# Fitting a nanobody to an acidic face of rubredoxin

The site on this target, rubredoxin, poses a problem of mixed chemistry. A helix rich in glutamate also carries a lysine and a methionine, and beside it lie loops and strands with aromatic residues. A binder has to cover the nonpolar parts without stranding charged groups away from water.

Target sequence: MIKTVTMYSVVCDRCGKTFIDEFNGIGAWLDEGTAKEQAMESEWAEIGDKHYCPDCYEFDDELDEYVPKKKGGSNERA

Starting nanobody: QVQLQESGGGLVQAGGSLRLSCAASGSTSSIIAMGWYRQAPGKEREFVAGIFRSGRANYADSVKGRFTISRDNAKNTVYLQMNSLKPEDTAVYYCAVTTSIRPGLGLDSERFYDYWGQGTQVTVSS

All structures and outcomes here are computed predictions, not laboratory measurements. Residues are numbered sequentially along each chain, not by an antibody scheme.

The nanobody's CDR1 and CDR2 loops meet the target's helix, which includes Glu32, Lys36, Glu37, Met40 and Glu41, while CDR3 reaches toward the strand bearing Ala45 and Glu46. Each trial alters the best design so far, called the baseline, and is compared with it. Changed residues always belong to the binder.

## Trial 1: Ser54 to Gly

Ser54 in CDR2 hydrogen bonds to the target's Glu37 through both side chain and backbone. With glycine here, the predicted grip on the target loosens sharply, and no reliable bound arrangement emerges. Glycine lacks the hydroxyl and makes the loop more flexible, either of which could undermine the hold on the glutamate.

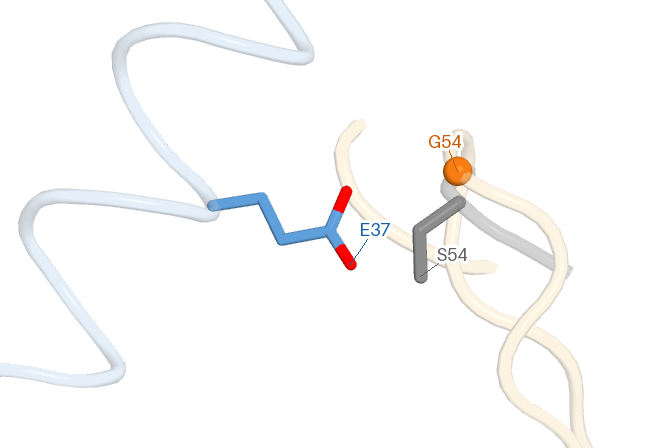
Ser54 to Gly beside Glu37, with the old side chain in gray, the new in orange and target residues in blue. In every panel, a dashed line is a polar contact in that particular model; the description keeps to bonds found in a majority of the models.

## Trial 2: Pro103 to Leu

Pro103 in CDR3 rests against the target's Ala45, Tyr57 and Tyr66. Predicted binding after the change to leucine is far worse than the baseline's, and the binder's placement becomes uncertain. Both residues are nonpolar, so the likely loss is proline's compact ring and the restraint it puts on the backbone.

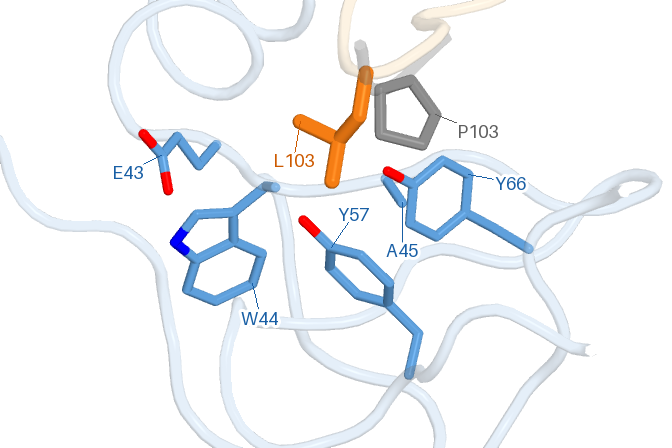
Pro103 to Leu with the target's Glu43, Trp44, Ala45, Tyr57 and Tyr66.

## Trial 3: Ile101 to Phe

Ile101 in CDR3 nestles among the target's Lys36, Met40, Ala45 and Glu46, and its backbone hydrogen bonds to Glu46. The computed consequence of phenylalanine is greatly weakened binding, with no dependable model of the complex. A broad, rigid ring may not fit here without displacing that backbone.

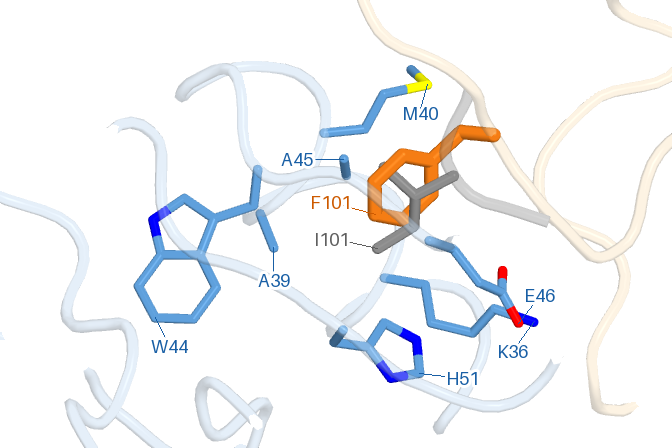
Ile101 to Phe among target residues including Lys36, Met40, Trp44 and Glu46.

## Trial 4: Phe112 to Leu

Phe112 in CDR3 lies against the target's Met40. The predicted verdict on leucine is improved binding. Leucine keeps the Met40 contact, and the binder's Pro103 now also touches the target's Glu43. A smaller nonpolar side chain may let the loop settle more comfortably. The baseline now carries Leu112.

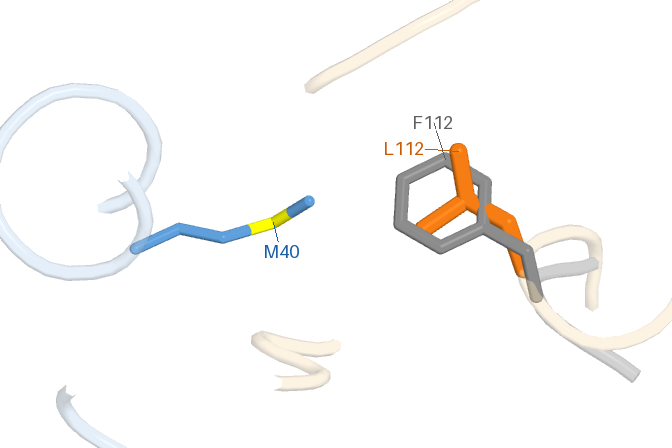
Phe112 to Leu next to the target's Met40.

## Trial 5: Ile101 to Tyr

Ile101 still sits between the target's helix and strand, its backbone paired with Glu46. The tyrosine substitution greatly reduces predicted affinity and leaves the binding geometry unresolved. Since phenylalanine fares similarly, the ring is a likelier culprit than the hydroxyl.

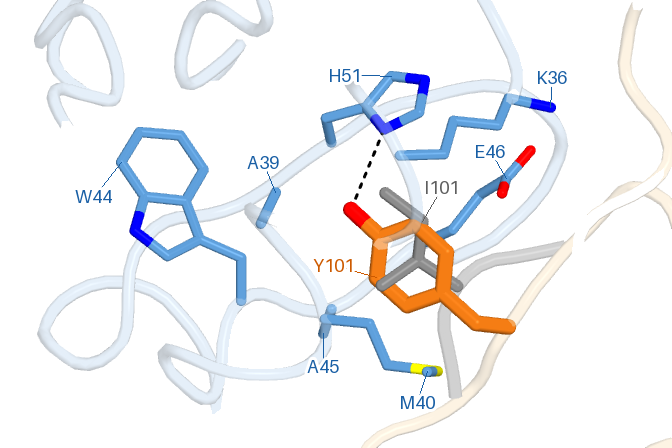
Ile101 to Tyr among target residues including Lys36, Met40, Ala45 and Glu46.

## Trial 6: Phe52 to Lys

Phe52 in CDR2 covers the target's Glu37 and Met40. The modelled effect of lysine on binding is severely detrimental, and no trustworthy complex results. A positive charge might seem to suit an acidic helix, but a long, charged side chain may be hard to accommodate here, close to the binder's own arginines.

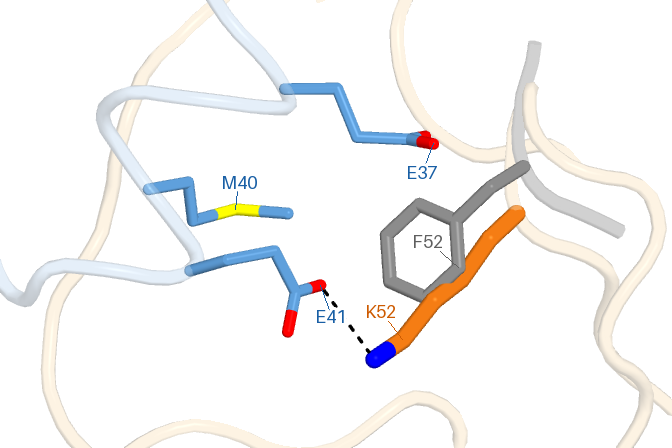
Phe52 to Lys near the target's Glu37, Met40 and Glu41.

## Trial 7: Ile32 to Leu and Ser100 to Tyr

Ile32 in CDR1 leans on the target's Lys36 and Glu37, while Ser100 in CDR3 only grazes Lys36 and Glu46. With leucine and tyrosine in their places, the expected grip loosens drastically, and the binder finds no convincing position. Altered branching at 32 or added bulk at 100 could crowd the helix, but the trial cannot separate them.

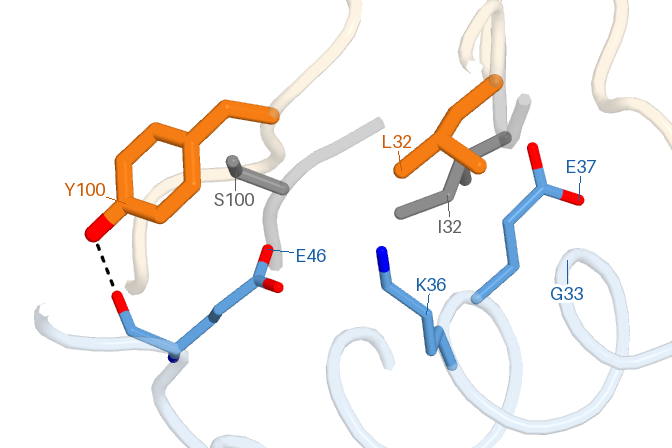
Ile32 to Leu and Ser100 to Tyr with the target's Gly33, Lys36, Glu37 and Glu46.

## Trial 8: Arg53 to Tyr

Arg53 in CDR2 contacts the target's Asp31 and Gly33, forms a salt bridge with Asp31 and hydrogen bonds to Glu37 through its backbone. Predicted binding with tyrosine is worse than the baseline's. The ring keeps the packing and adds the target's Thr34, and the backbone bond survives. However, the salt bridge disappears, as does the backbone bond from the binder's Ser29 to the target's Gly33. Extra packing apparently cannot repay those polar losses.

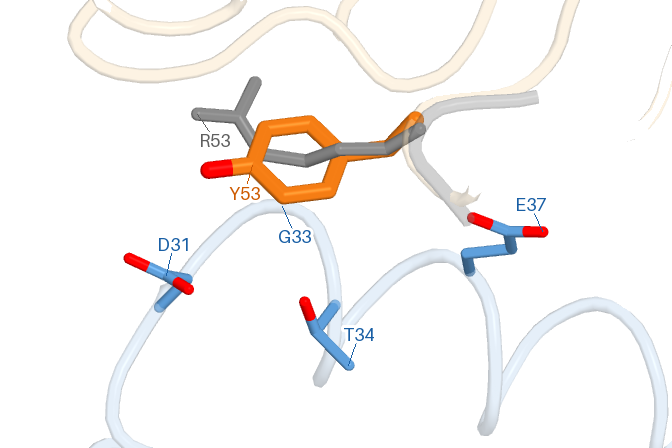
Arg53 to Tyr with the target's Asp31, Gly33, Thr34 and Glu37.

## Trial 9: Arg56 to His

Arg56 in CDR2 forms salt bridges with the target's Glu37 and Glu41. The predicted consequence of histidine is much weaker binding, without a credible docked structure. Histidine is shorter and mostly uncharged at neutral pH, so it probably cannot satisfy these carboxylates.

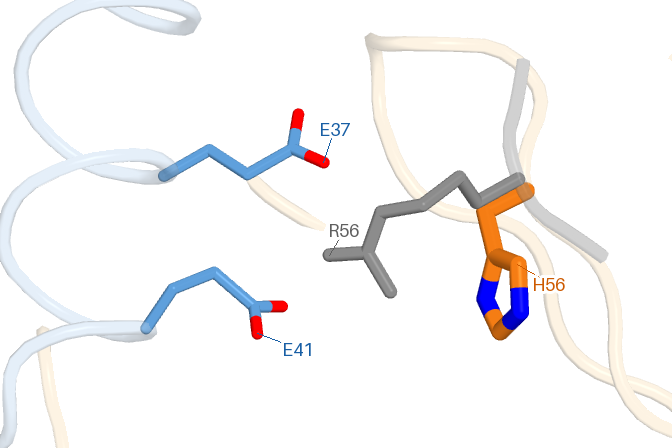
Arg56 to His facing the target's Glu37 and Glu41.

## Trial 10: Ile101 to Met

Ile101 fills the space bounded by the target's Lys36, Met40, Ala45 and Glu46. The computed verdict on methionine is improved binding. It keeps those contacts and the backbone bonds to Glu46, and also reaches the target's Val10, Trp44 and His51. The binder's Pro103 trades the target's Tyr57 and Tyr66 for Trp44, and Leu112 leaves Met40. A slim, flexible chain can probably thread deeper into a pocket that excludes rigid rings. Met101 joins Leu112 in the baseline.

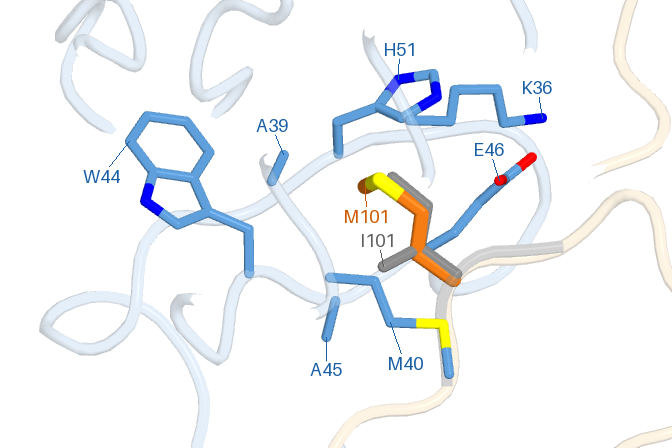
Ile101 to Met among target residues including Lys36, Met40, Trp44, Glu46 and His51.

## Trial 11: Arg56 to Tyr

Arg56 still pairs with the target's Glu37 and Glu41. The tyrosine substitution sharply reduces expected affinity, and the complex cannot be modelled with confidence. Tyrosine has length and can donate a hydrogen bond, which suggests that these are not enough without the positive charge.

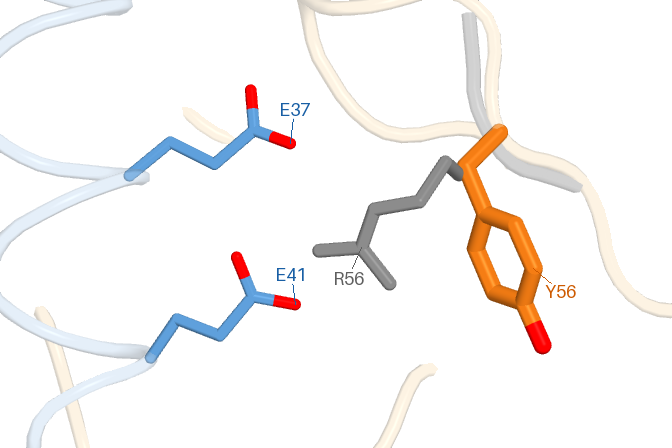
Arg56 to Tyr near the target's Glu37 and Glu41, with the variant laid onto the earlier design's pose.

## Trial 12: Phe52 to Asn

In the current baseline, Phe52 lies against the target's Glu37 but no longer Met40. The predicted effect of asparagine on binding is about neutral. It keeps the Glu37 contact, and the binder's Pro103 picks up the target's Met40. The ring thus seems dispensable here, so lysine's trouble may lie in its charge or length, although it was tried on an earlier baseline. Phe52 stays.

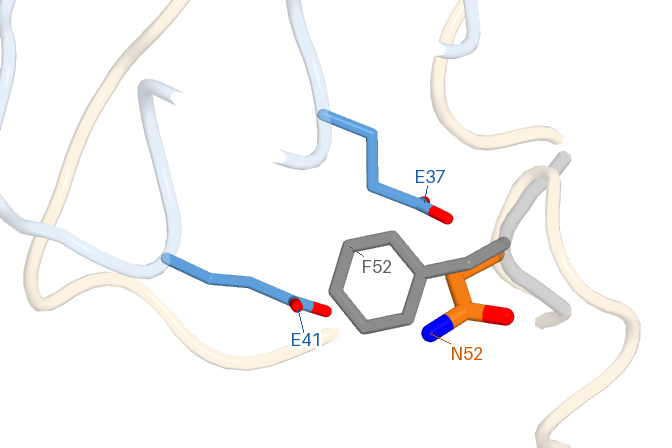
Phe52 to Asn near the target's Glu37 and Glu41.

## Trial 13: Ile31 to Phe

Ile31 in CDR1 just brushes the target's Gly33. With phenylalanine, the modelled grip loosens greatly. The ring makes no consistent target contact, the binder's Ser29 loses its hydrogen bonds to the target's Glu32 and Gly33, and Met101 slips away from Val10. Ile31 may help shape CDR1, so that added bulk disturbs its neighbors.

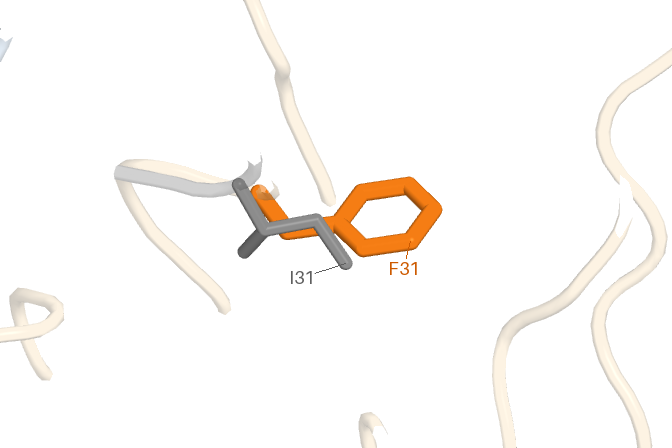
Ile31 to Phe, with no target residue close enough to be drawn.

## Trial 14: Arg56 to Leu

Arg56 supplies a positive partner for the target's Glu37 and Glu41. Computed binding with leucine is far worse than the baseline's, and no clear binding mode remains. Leucine offers neither charge nor side-chain hydrogen bonds. Together with histidine and tyrosine, it points to a need for a long, positive side chain.

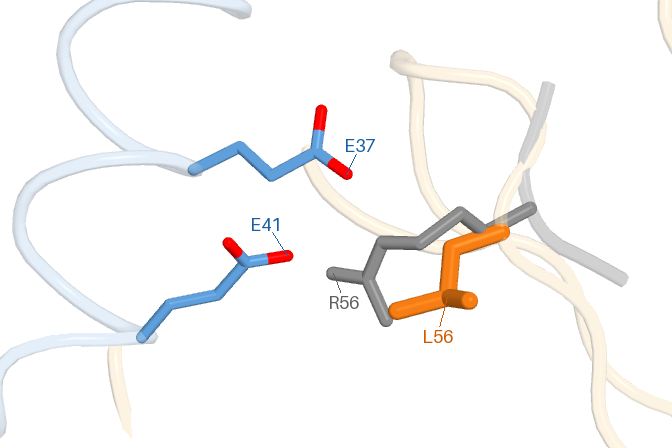
Arg56 to Leu facing the target's Glu37 and Glu41.

## Trial 15: Leu105 to Asp

Leu105 in CDR3 makes only glancing contact with the target's Met40. The expected consequence of aspartate is weakened binding. The new residue has no lasting target contact, and the binder's Pro103 shifts from the target's Trp44 back to Tyr57 and Tyr66. A negative charge near an acidic surface may push the loop aside.

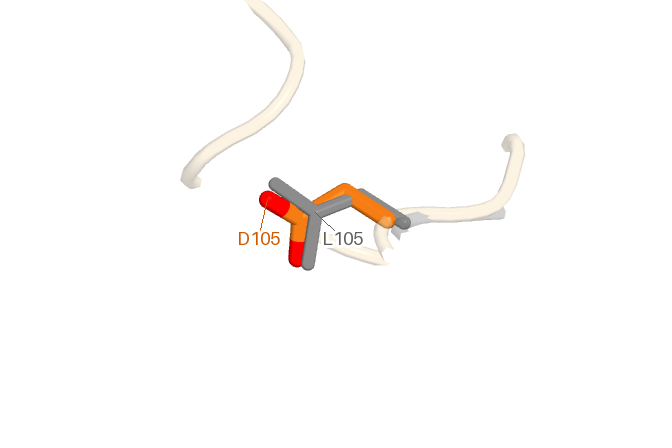
Leu105 to Asp, with no target residue near enough to appear.

## Trial 16: Arg102 to Ile

Arg102 in CDR3 skims the target's Met40. The predicted verdict on isoleucine is reduced binding. It skims Met40 too, but other contacts rearrange: the binder's Met101 exchanges the target's Val10 for Ala39, Pro103 exchanges Trp44 for Tyr57, and Phe52 regains Met40. These shifts do not clearly explain the result, though losing a positive charge near an acidic target may contribute.

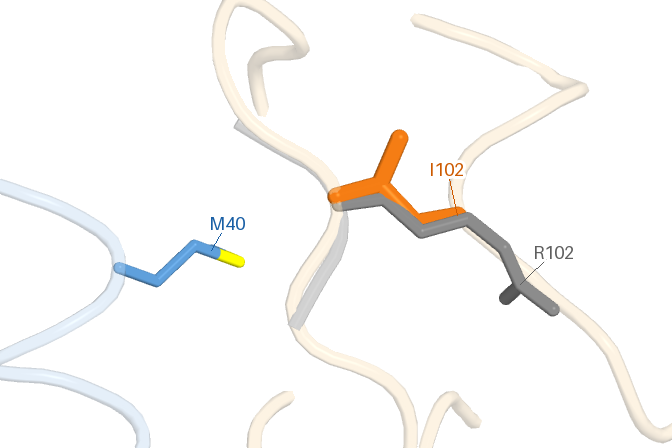
Arg102 to Ile beside the target's Met40.

## Trial 17: Ser30 to Lys

Ser30 in CDR1 sits against the target's Glu32. The lysine substitution greatly reduces predicted affinity. Lysine touches Glu32 without forming a salt bridge, the binder's Ser29 loses its hydrogen bond to that glutamate, and Pro103 gains the target's Tyr57. The long side chain may disrupt a close polar fit that a small residue allows.

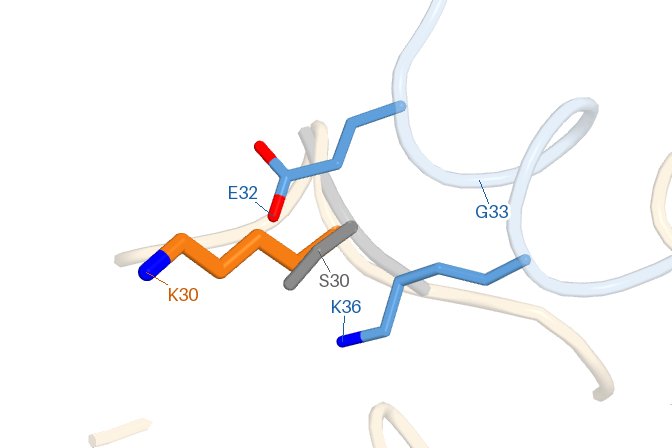
Ser30 to Lys with the target's Glu32, Gly33 and Lys36.

## Trial 18: Thr98 to Asn and Thr99 to Val

In CDR3, Thr98 has no persistent target contact, while the backbone of Thr99 hydrogen bonds to the target's Lys36. The computed effect of asparagine and valine together is favorable for binding. Asn98 lightly touches the target's Met40, and Val99 keeps the backbone bond. Elsewhere, the binder's Ser30 turns its packing against Glu32 into a hydrogen bond, and Phe52 returns to Met40. The pair may subtly reseat the loops, but neither change can be credited alone. Both enter the baseline.

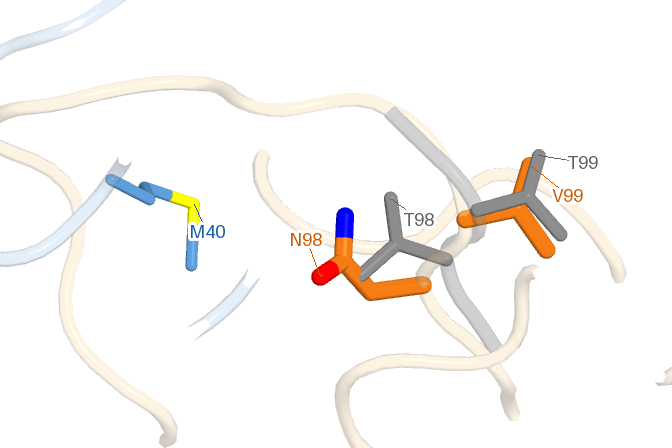
Thr98 to Asn and Thr99 to Val near the target's Met40.

## The resulting design

The best design combines Phe112 to Leu, Ile101 to Met, Thr98 to Asn and Thr99 to Val, all in CDR3. It is predicted to bind far better than the starting nanobody, with a confidently modelled interface.

Final sequence: QVQLQESGGGLVQAGGSLRLSCAASGSTSSIIAMGWYRQAPGKEREFVAGIFRSGRANYADSVKGRFTISRDNAKNTVYLQMNSLKPEDTAVYYCAVNVSMRPGLGLDSERLYDYWGQGTQVTVSS

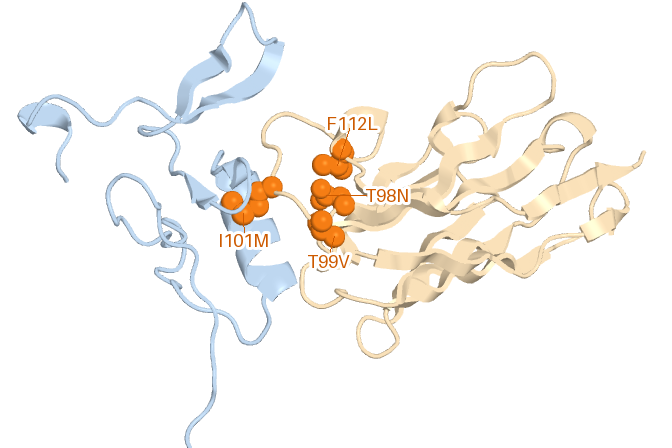
The final complex, with the target in pale blue, the binder in pale orange and side chains that differ from the start as orange spheres.

## What this target wants from a binder

Along the acidic helix, the predictions favor precisely placed polar groups. The binder's Ser29 and Ser30 hydrogen bond to the target's Glu32, Ser54 to Glu37, and Arg53 and Arg56 form salt bridges with Asp31 and Glu41, respectively. Keep small hydroxyl side chains at those serine positions and long, positive ones at 53 and 56. Binder position 52, over the target's Glu37 and Met40, tolerates either phenylalanine or asparagine.

Between helix and strand, they favor a slender, flexible, nonpolar residue at binder position 101. Methionine reaches the target's Val10, Trp44 and His51 while its backbone stays paired with Glu46. Around it, the preferred arrangement has proline at 103, leucine at 112, and Asn98 together with Val99, whose backbone holds the target's Lys36.

The predictions argue against aromatic rings at binder positions 31 and 101, aspartate at 105, isoleucine in place of Arg102, and Leu32 combined with Tyr100. They also discourage adding lysine merely because the target is acidic, as positions 30 and 52 show. Positive charge appears most useful where it meets a carboxylate directly, and even residues with little target contact can matter, probably by positioning their neighbors.